# Substitutions in an antibody Fv against ribosomal protein bS16

The target is small ribosomal subunit protein bS16: MSVKLRLHRMGSKRRPFYRIVATDSRNRRDGRFIEVVGQYHPISKPPVFDVNQERVFYWLKTGSQPSQTVSSLLKQTGVWNKWLKLKKGESVSEMEVKKEVRQTSRKKSKKKQAKPEQATEAKA

The starting Fv, with heavy chain (HC) and light chain (LC) each numbered sequentially: VH: QVQLVQSGAEVKKPGASVKVSCKAFGYTFPFYFIHWVRQAPGQGLEWVGWIDAVNGETRYAQKFQGRVTMTRDTSISTAYMELSRLRSDDTAVYYCARENDQSGDALASWGQGTMVTVSS VL: DIQMTQSPSSVSASVGDRVTIACQASQYIDDKLNWYQQRPGKAPQLLIYKASSLESGVPSRFSGSGSGTDFTLTINSLQPEDFATYYCQQGYDDIFTFGGGTKLEIK

Modelled complex:
Amino acid sequence: MSVKLRLHRMGSKRRPFYRIVATDSRNRRDGRFIEVVGQYHPISKPPVFDVNQERVFYWLKTGSQPSQTVSSLLKQTGVWNKWLKLKKGESVSEMEVKKEVRQTSRKKSKKKQAKPEQATEAKA
Amino acid sequence: QVQLVQSGAEVKKPGASVKVSCKAFGYTFPFYFIHWVRQAPGQGLEWVGWIDAVNGETRYAQKFQGRVTMTRDTSISTAYMELSRLRSDDTAVYYCARENDQSGDALASWGQGTMVTVSS
Amino acid sequence: DIQMTQSPSSVSASVGDRVTIACQASQYIDDKLNWYQQRPGKAPQLLIYKASSLESGVPSRFSGSGSGTDFTLTINSLQPEDFATYYCQQGYDDIFTFGGGTKLEIK
């Protein structure tokens, strides 16, 4: 497998967001990626995950693997369920997806051990 | 092929407002921020602000706070910048630009520019 | 706000010359420095992003270097189409800023 669907971090330290990218698995994480297929805004209220379904399905059809986080977000929005039906040849024209996802808990990490709203001195 | 097409030139009087449009082609519009940059005649580039097309969030340069409003309509892939209480020193070419695919802080695709002239 | 200072404000050079343009940030911006070329009457065009990465389609005679606060754009073996104005821009903060520009004129 040569292509993955993964998050690419964007934005400022105080207000991060992510692009969902298709990238060659042989590339380093800061290497060039092939295509942007969506955005994920975890700190919006509510959090938003929005993808181009046609492009996601194209990559999934070619055997690309989403990262664990992308897979979870695809499931939460109903995009993954739609893909499973498409793969079986079933009609999906009436299947709706949502863009709102669960708010993630702030994870403790060695890099970022700060209060929820300021984590990293974005203004300092 | 990414293309940004802006609305036509405007002539306004001081105190009026202007709204410039920027229609996007060749990419999935909500997935990229749109920036606005202006250039007064014979002067350098000045960043005005950005809008996140997915959720409508904005950030403006301090000198434009309270006078600029950026919006978008995702159904027609169009971003807008409105500048109110116009002054003669707002006379400039206004560009919209889309951020680079590989870096979120560089502006790779630019509109053709919209001349806004503010004169008595 | 992060201020970007370009020098020189203008430079005269001949075809085939090597030109260096400097850009200094008022505070640390890591490698979040981008370079643009603007020809008269045209929209700016991205040349360099992340201080040293060449945008697709940009000739290899353009190069960028630096990190932190001090950055340089170098044009090797100037061509007639390179006579334009050049801008640096920081993308480190939520609020972007441009340098004042460097006009490159034919001698």

Nothing here has been assayed; all structures and effects on binding are computed predictions.

## Variant 1: HC Q102A

Given HC Q102A, the variant is expected to fall short of the starting design in binding the target. HC Gln102, in CDR-H3, rests against target Arg32 and Phe33, a surface alanine is probably too short to cover. The variant cannot be placed reliably on the target, so its own contacts are unknown. The starting design remains the current lead.

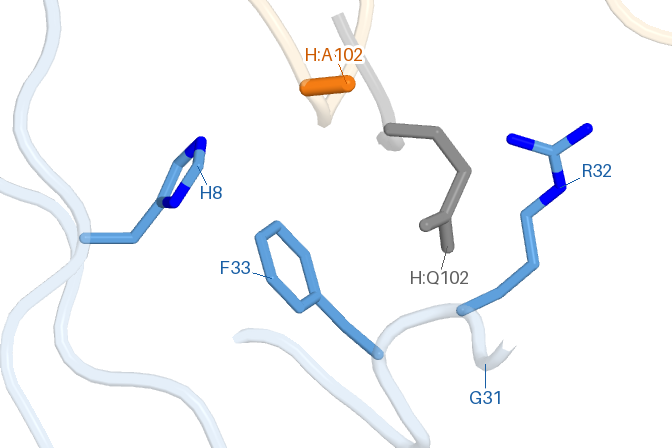
HC Q102A near target His8, Arg32 and Phe33, with the old side chain gray, the new one orange and target residues blue. Throughout, dashed lines are the polar contacts of just the one model drawn; the text counts only contacts that most of the models share.

## Variant 2: HC Y32D

In the presence of HC Y32D, predicted binding appears diminished. HC Tyr32 of CDR-H1 lies against target Arg19 and Val36. Aspartate could in principle pair with the arginine, but no dependable complex emerges, suggesting that charge cannot replace the ring's broad surface.

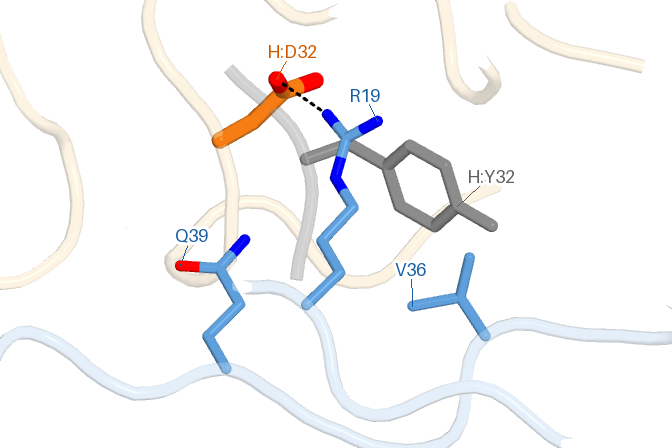
HC Y32D with target Arg19, Val36 and Gln39.

## Variant 3: HC T28Y/LC Y49F

The HC T28Y/LC Y49F variant's computed affinity is seemingly lower than the current lead's. HC Thr28 in CDR-H1 hydrogen-bonds to target Asn52, and framework residue LC Tyr49 to target Arg32. A bulky tyrosine may disrupt the first bond, and phenylalanine lacks the hydroxyl for the second. The new geometry is uncertain, and either change could be responsible.

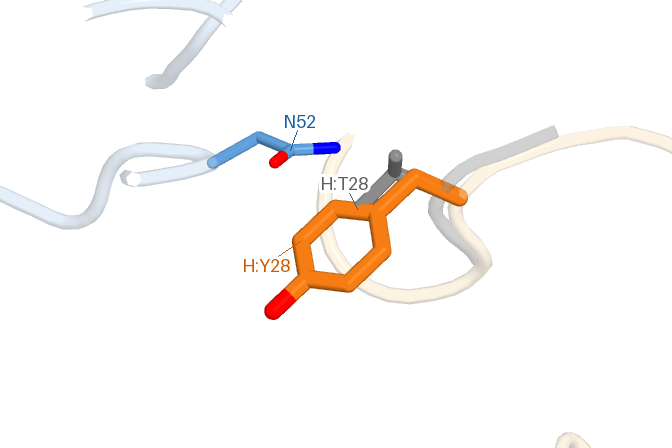
HC T28Y beside target Asn52.

## Variant 4: HC E57Y

Built from the current lead, HC E57Y is predicted to be the weaker binder. HC Glu57, in CDR-H2, forms a salt bridge with target Arg15. Where the tyrosine settles is unclear, but losing the negative charge is a plausible cost.

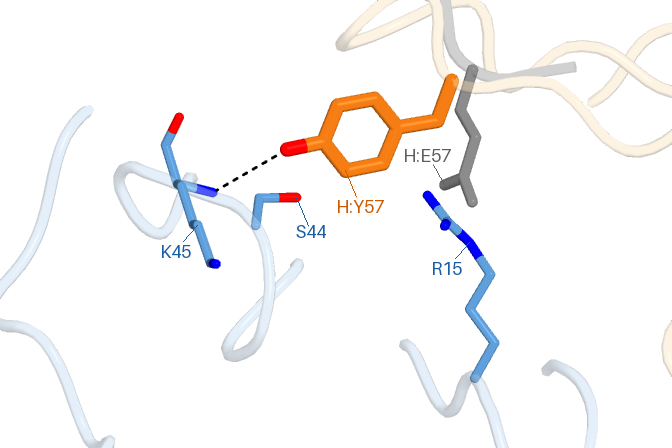
HC E57Y with target Arg15, Ser44 and Lys45.

## Variant 5: HC Q102I

With HC Q102I, modelled affinity falls. Isoleucine offers more bulk than alanine, yet also yields no well-defined complex. The site at target Arg32 and Phe33 may need glutamine's reach or polar tip more than hydrophobic volume.

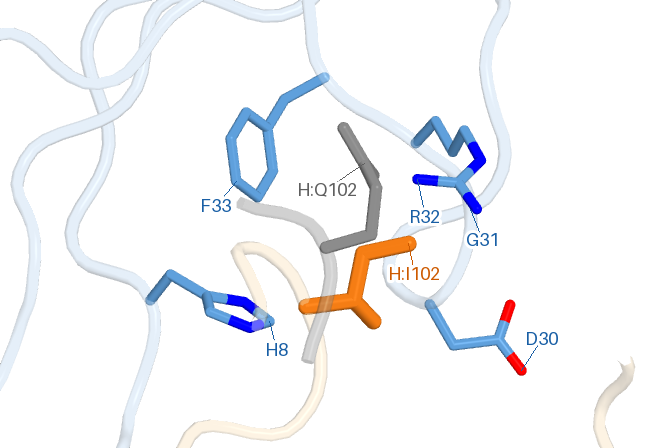
HC Q102I near target His8, Arg32 and Phe33.

## Variant 6: HC N55S

With HC N55S applied, binding is predicted to be reduced. HC Asn55 in CDR-H2 hydrogen-bonds to Ser44 in a target loop. The shorter serine may not span that gap, although the structure is too uncertain to tell.

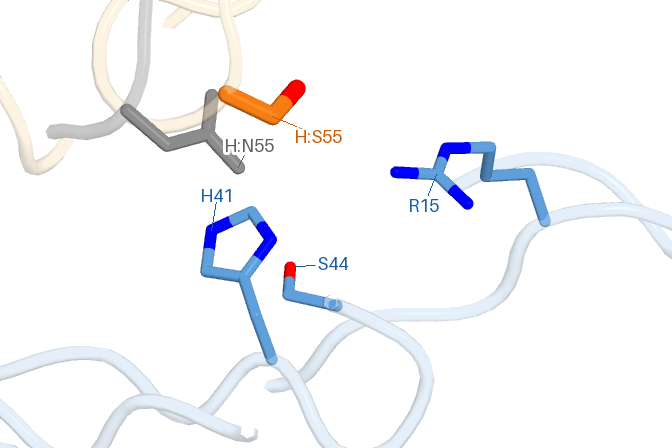
HC N55S with target Arg15, His41 and Ser44.

## Variant 7: HC T28S/F31Q

Given HC T28S/F31Q, the variant is expected to bind less well than the current lead. HC Phe31 in CDR-H1 nestles among target Val37, Gly38, Asp50, Val51 and Asn52, and has a backbone hydrogen bond with target Gln39. Serine retains a hydroxyl that could bond to target Asn52, so the lost ring is the likelier cause. The pair does not separate the two effects, however, and its binding mode is unresolved.

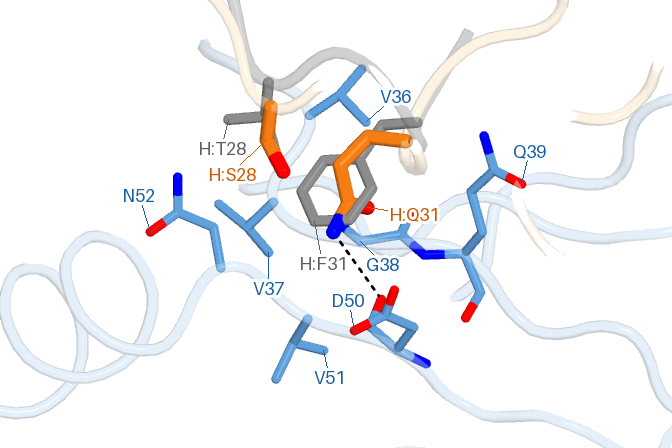
HC T28S/F31Q with target Val37, Gly38, Gln39, Asp50, Val51 and Asn52.

## Variant 8: HC F31V

In the presence of HC F31V, modelled binding appears greatly diminished. This time HC Phe31 changes alone, and no trustworthy arrangement results. Valine is hydrophobic but small and branched, so it presumably cannot cover the target strands as the flat ring does.

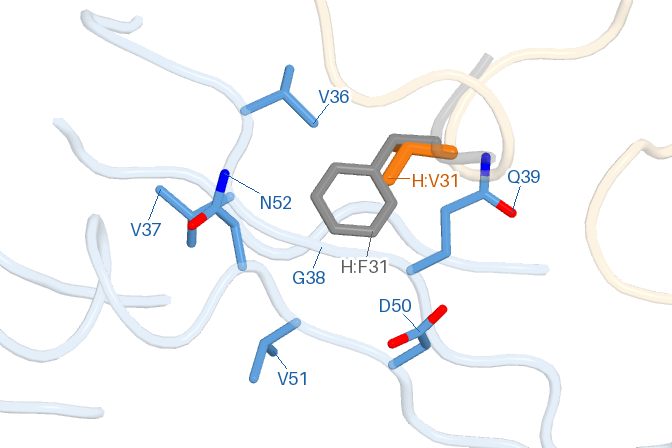
HC F31V laid onto the earlier design's pose, near target Val37, Gly38, Asp50, Val51 and Asn52.

## Variant 9: HC V54Y/Q102L

Compared with the current lead, HC V54Y/Q102L has a lower predicted affinity. HC Val54 in CDR-H2 only grazes target Gln39, His41, Val48 and Asp50. Tyrosine adds bulk there, while leucine removes the amide beside target Arg32 and Phe33. Neither new side chain can be located with confidence. The earlier losses at HC position 102 cast suspicion on leucine without isolating it.

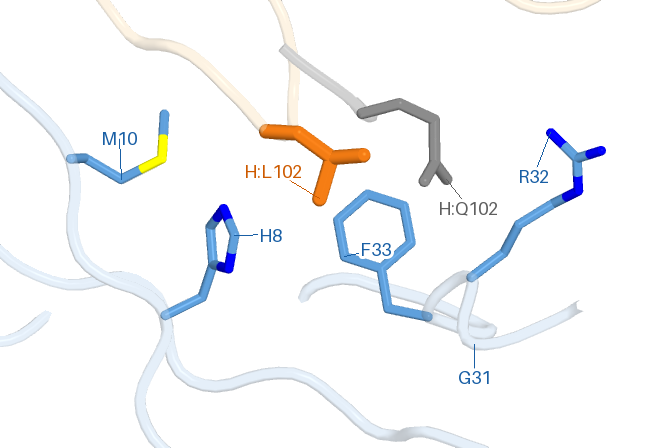
HC Q102L near target His8, Met10, Arg32 and Phe33.

## Variant 10: HC R59S/N100S

The HC R59S/N100S variant, made from the current lead, is computed to bind more weakly. HC Arg59 in CDR-H2 sits near the like-charged target Arg15, and HC Asn100 in CDR-H3 has a backbone hydrogen bond with target Arg19. Serines might relieve the repulsion and preserve the bond, so these contacts do not explain the loss, and the variant supplies no reliable new ones.

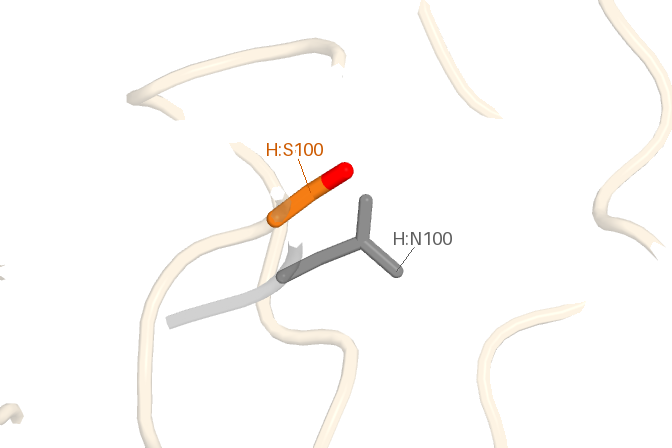
HC N100S, with no target residue close enough to be drawn.

## Variant 11: HC D101A

With HC D101A, predicted affinity falls. HC Asp101 in CDR-H3 also has a backbone hydrogen bond with target Arg19, which alanine could in principle keep. The aspartate may help position the loop in this design, but the variant's complex is too poorly defined to confirm that. The starting design is still the current lead.

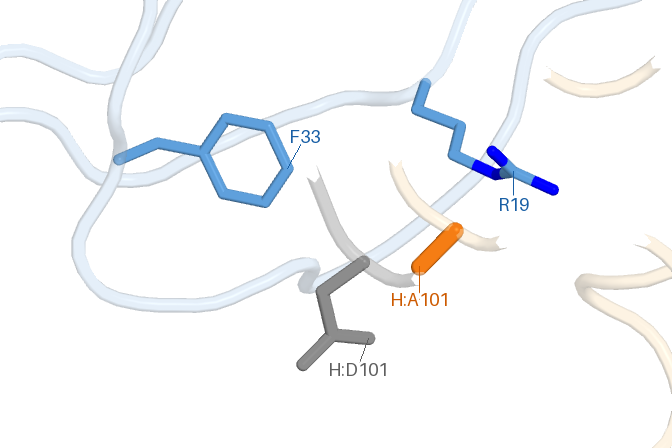
HC D101A with target Arg19 and Phe33.

## Variant 12: HC P30R/D52T

With HC P30R/D52T applied, binding is predicted to be enhanced. HC Pro30 in CDR-H1 only brushes target Gln39 and Asp50. Arginine lies along target Asp50 and forms a salt bridge with it, bonds to the backbone of target Val51, and has a backbone hydrogen bond with target Gln39. It also approaches the like charge of target Lys99.

In CDR-H2, HC Thr52 makes no lasting contact, giving up the aspartate's hydrogen bond to target His41. Elsewhere, HC Gln102 gains a backbone hydrogen bond with target His8. The arginine's contacts offer a plausible explanation, but neither substitution is tested alone. Both are carried forward in the current lead.

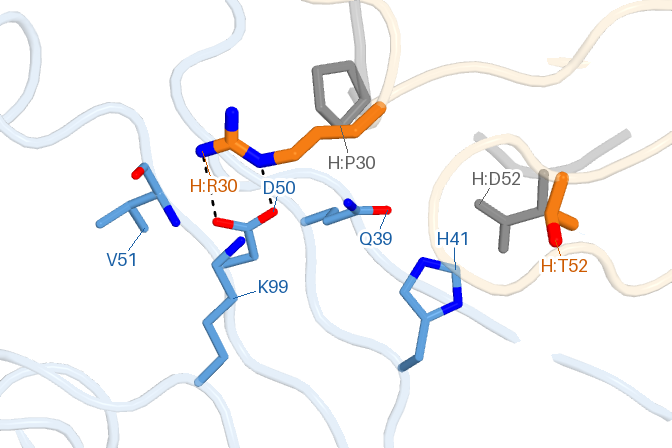
HC P30R/D52T with target Gln39, His41, Asp50, Val51 and Lys99.

## Variant 13: HC D101A

Given HC D101A in this new background, the variant is expected roughly to equal the current lead in binding. HC Asp101 now touches target Phe33 and Val36, and alanine keeps only the former. HC Phe31 and LC Leu54 gain backbone hydrogen bonds with target Arg19 and Arg32, respectively, while HC Asn55 loses its bond to target Ser44. These shifts may cancel, and the contrast with variant 11 suggests that the aspartate's value depends on context. The substitution is not retained.

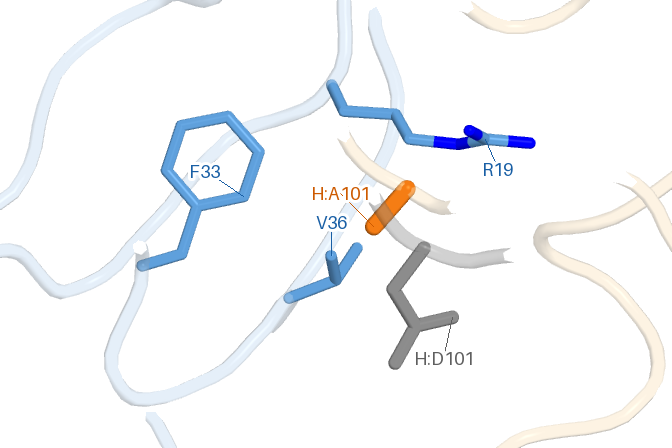
HC D101A with target Arg19, Phe33 and Val36.

## Variant 14: HC F31N/LC D94Q

In the presence of HC F31N/LC D94Q, computed binding appears sharply diminished. Asparagine removes the ring that covers target Val37 to Gln39 and Asp50 to Asn52. Glutamine lengthens and neutralizes LC Asp94, the CDR-L3 residue that hydrogen-bonds to target Ser12. No convincing bound structure results. Variant 8 suggests that losing the ring could suffice, though the LC change may contribute.

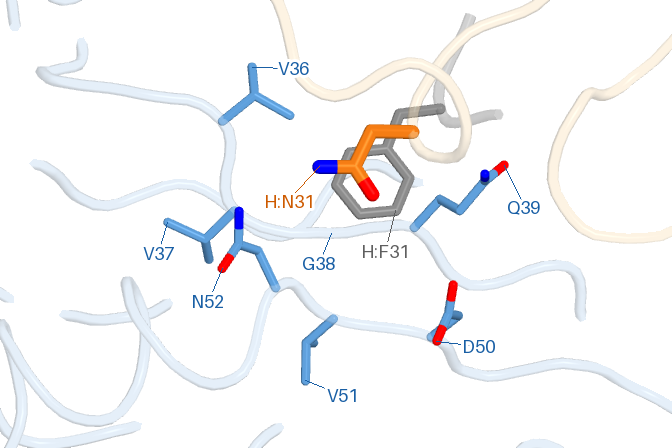
HC F31N with target Val37, Gly38, Gln39, Asp50, Val51 and Asn52.

## Variant 15: HC G104E

The HC G104E variant's predicted affinity is seemingly far higher than the current lead's. HC Gly104 in CDR-H3 scarcely reaches target Met10 and Arg19. Glutamate extends to target Gly11, resting against it and hydrogen-bonding to its backbone, and forms a salt bridge with target Arg15. Its length and charge probably suit this basic region.

The surrounding contacts shift too. HC Thr28 gains a hydrogen bond to target Asn52, HC Phe31 a backbone bond with target Arg19, and HC Phe33 packing against target Arg15. Meanwhile HC Val54, Asn55 and Glu57 lose their respective interactions with target His41, Ser44 and Arg15, so the arginine effectively exchanges one glutamate for another. HC G104E joins the current lead.

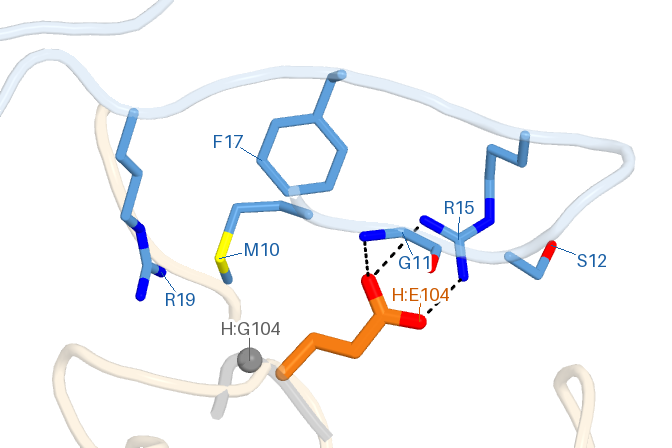
HC G104E with target Met10, Gly11, Arg15 and Arg19.

## Variant 16: HC V54Y

Built from the current lead, HC V54Y is predicted to be the stronger binder. HC Val54 now packs only against target Gln39, whereas tyrosine also reaches target His41 and Val48, probably covering strand surface that valine leaves exposed. This points further toward HC Q102L as the liability in variant 9, although the backgrounds differ. The substitution is kept.

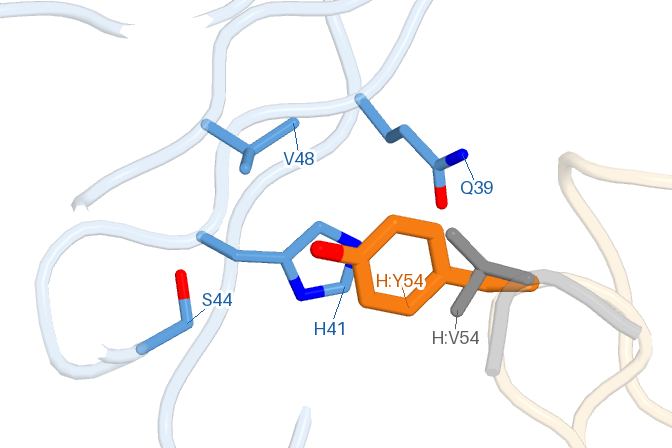
HC V54Y with target Gln39, His41, Ser44 and Val48.

## The final design: HC P30R/D52T/V54Y/G104E

Variant 16 is the best design overall. Its interface is modelled with confidence, and it is predicted to bind far better than the starting Fv.

Its sequence: VH: QVQLVQSGAEVKKPGASVKVSCKAFGYTFRFYFIHWVRQAPGQGLEWVGWITAYNGETRYAQKFQGRVTMTRDTSISTAYMELSRLRSDDTAVYYCARENDQSEDALASWGQGTMVTVSS VL: DIQMTQSPSSVSASVGDRVTIACQASQYIDDKLNWYQQRPGKAPQLLIYKASSLESGVPSRFSGSGSGTDFTLTINSLQPEDFATYYCQQGYDDIFTFGGGTKLEIK

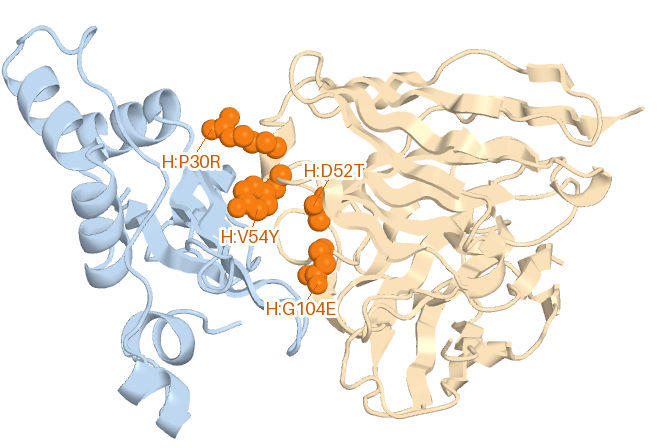
The final complex, with the target pale blue, the binder pale orange and side chains that differ from the start as orange spheres.

## What the predictions favor against bS16

The predictions favor aromatic rings over the target's strands: HC Phe31 around target Val37 and Val51, HC Tyr32 against target Arg19 and Val36, and HC Tyr54 across target Gln39, His41 and Val48. They also favor long side chains of complementary charge. HC Glu104 and LC Asp94 pair with target Arg15, HC Glu99 with target Arg19, and HC Arg30, tested only alongside HC Thr52, with target Asp50. Beside target Phe33, glutamine is preferred at HC position 102.

The change most to avoid is a smaller or polar replacement for HC Phe31. Aspartate at HC position 32 and aliphatic residues at HC position 102 are also disfavored, as are HC N55S and E57Y in the starting background, while HC D101A offers no predicted gain in either background tried. The best prospects appear to be positions that only skim the target, where a larger side chain can reach an opposite charge or an uncovered surface.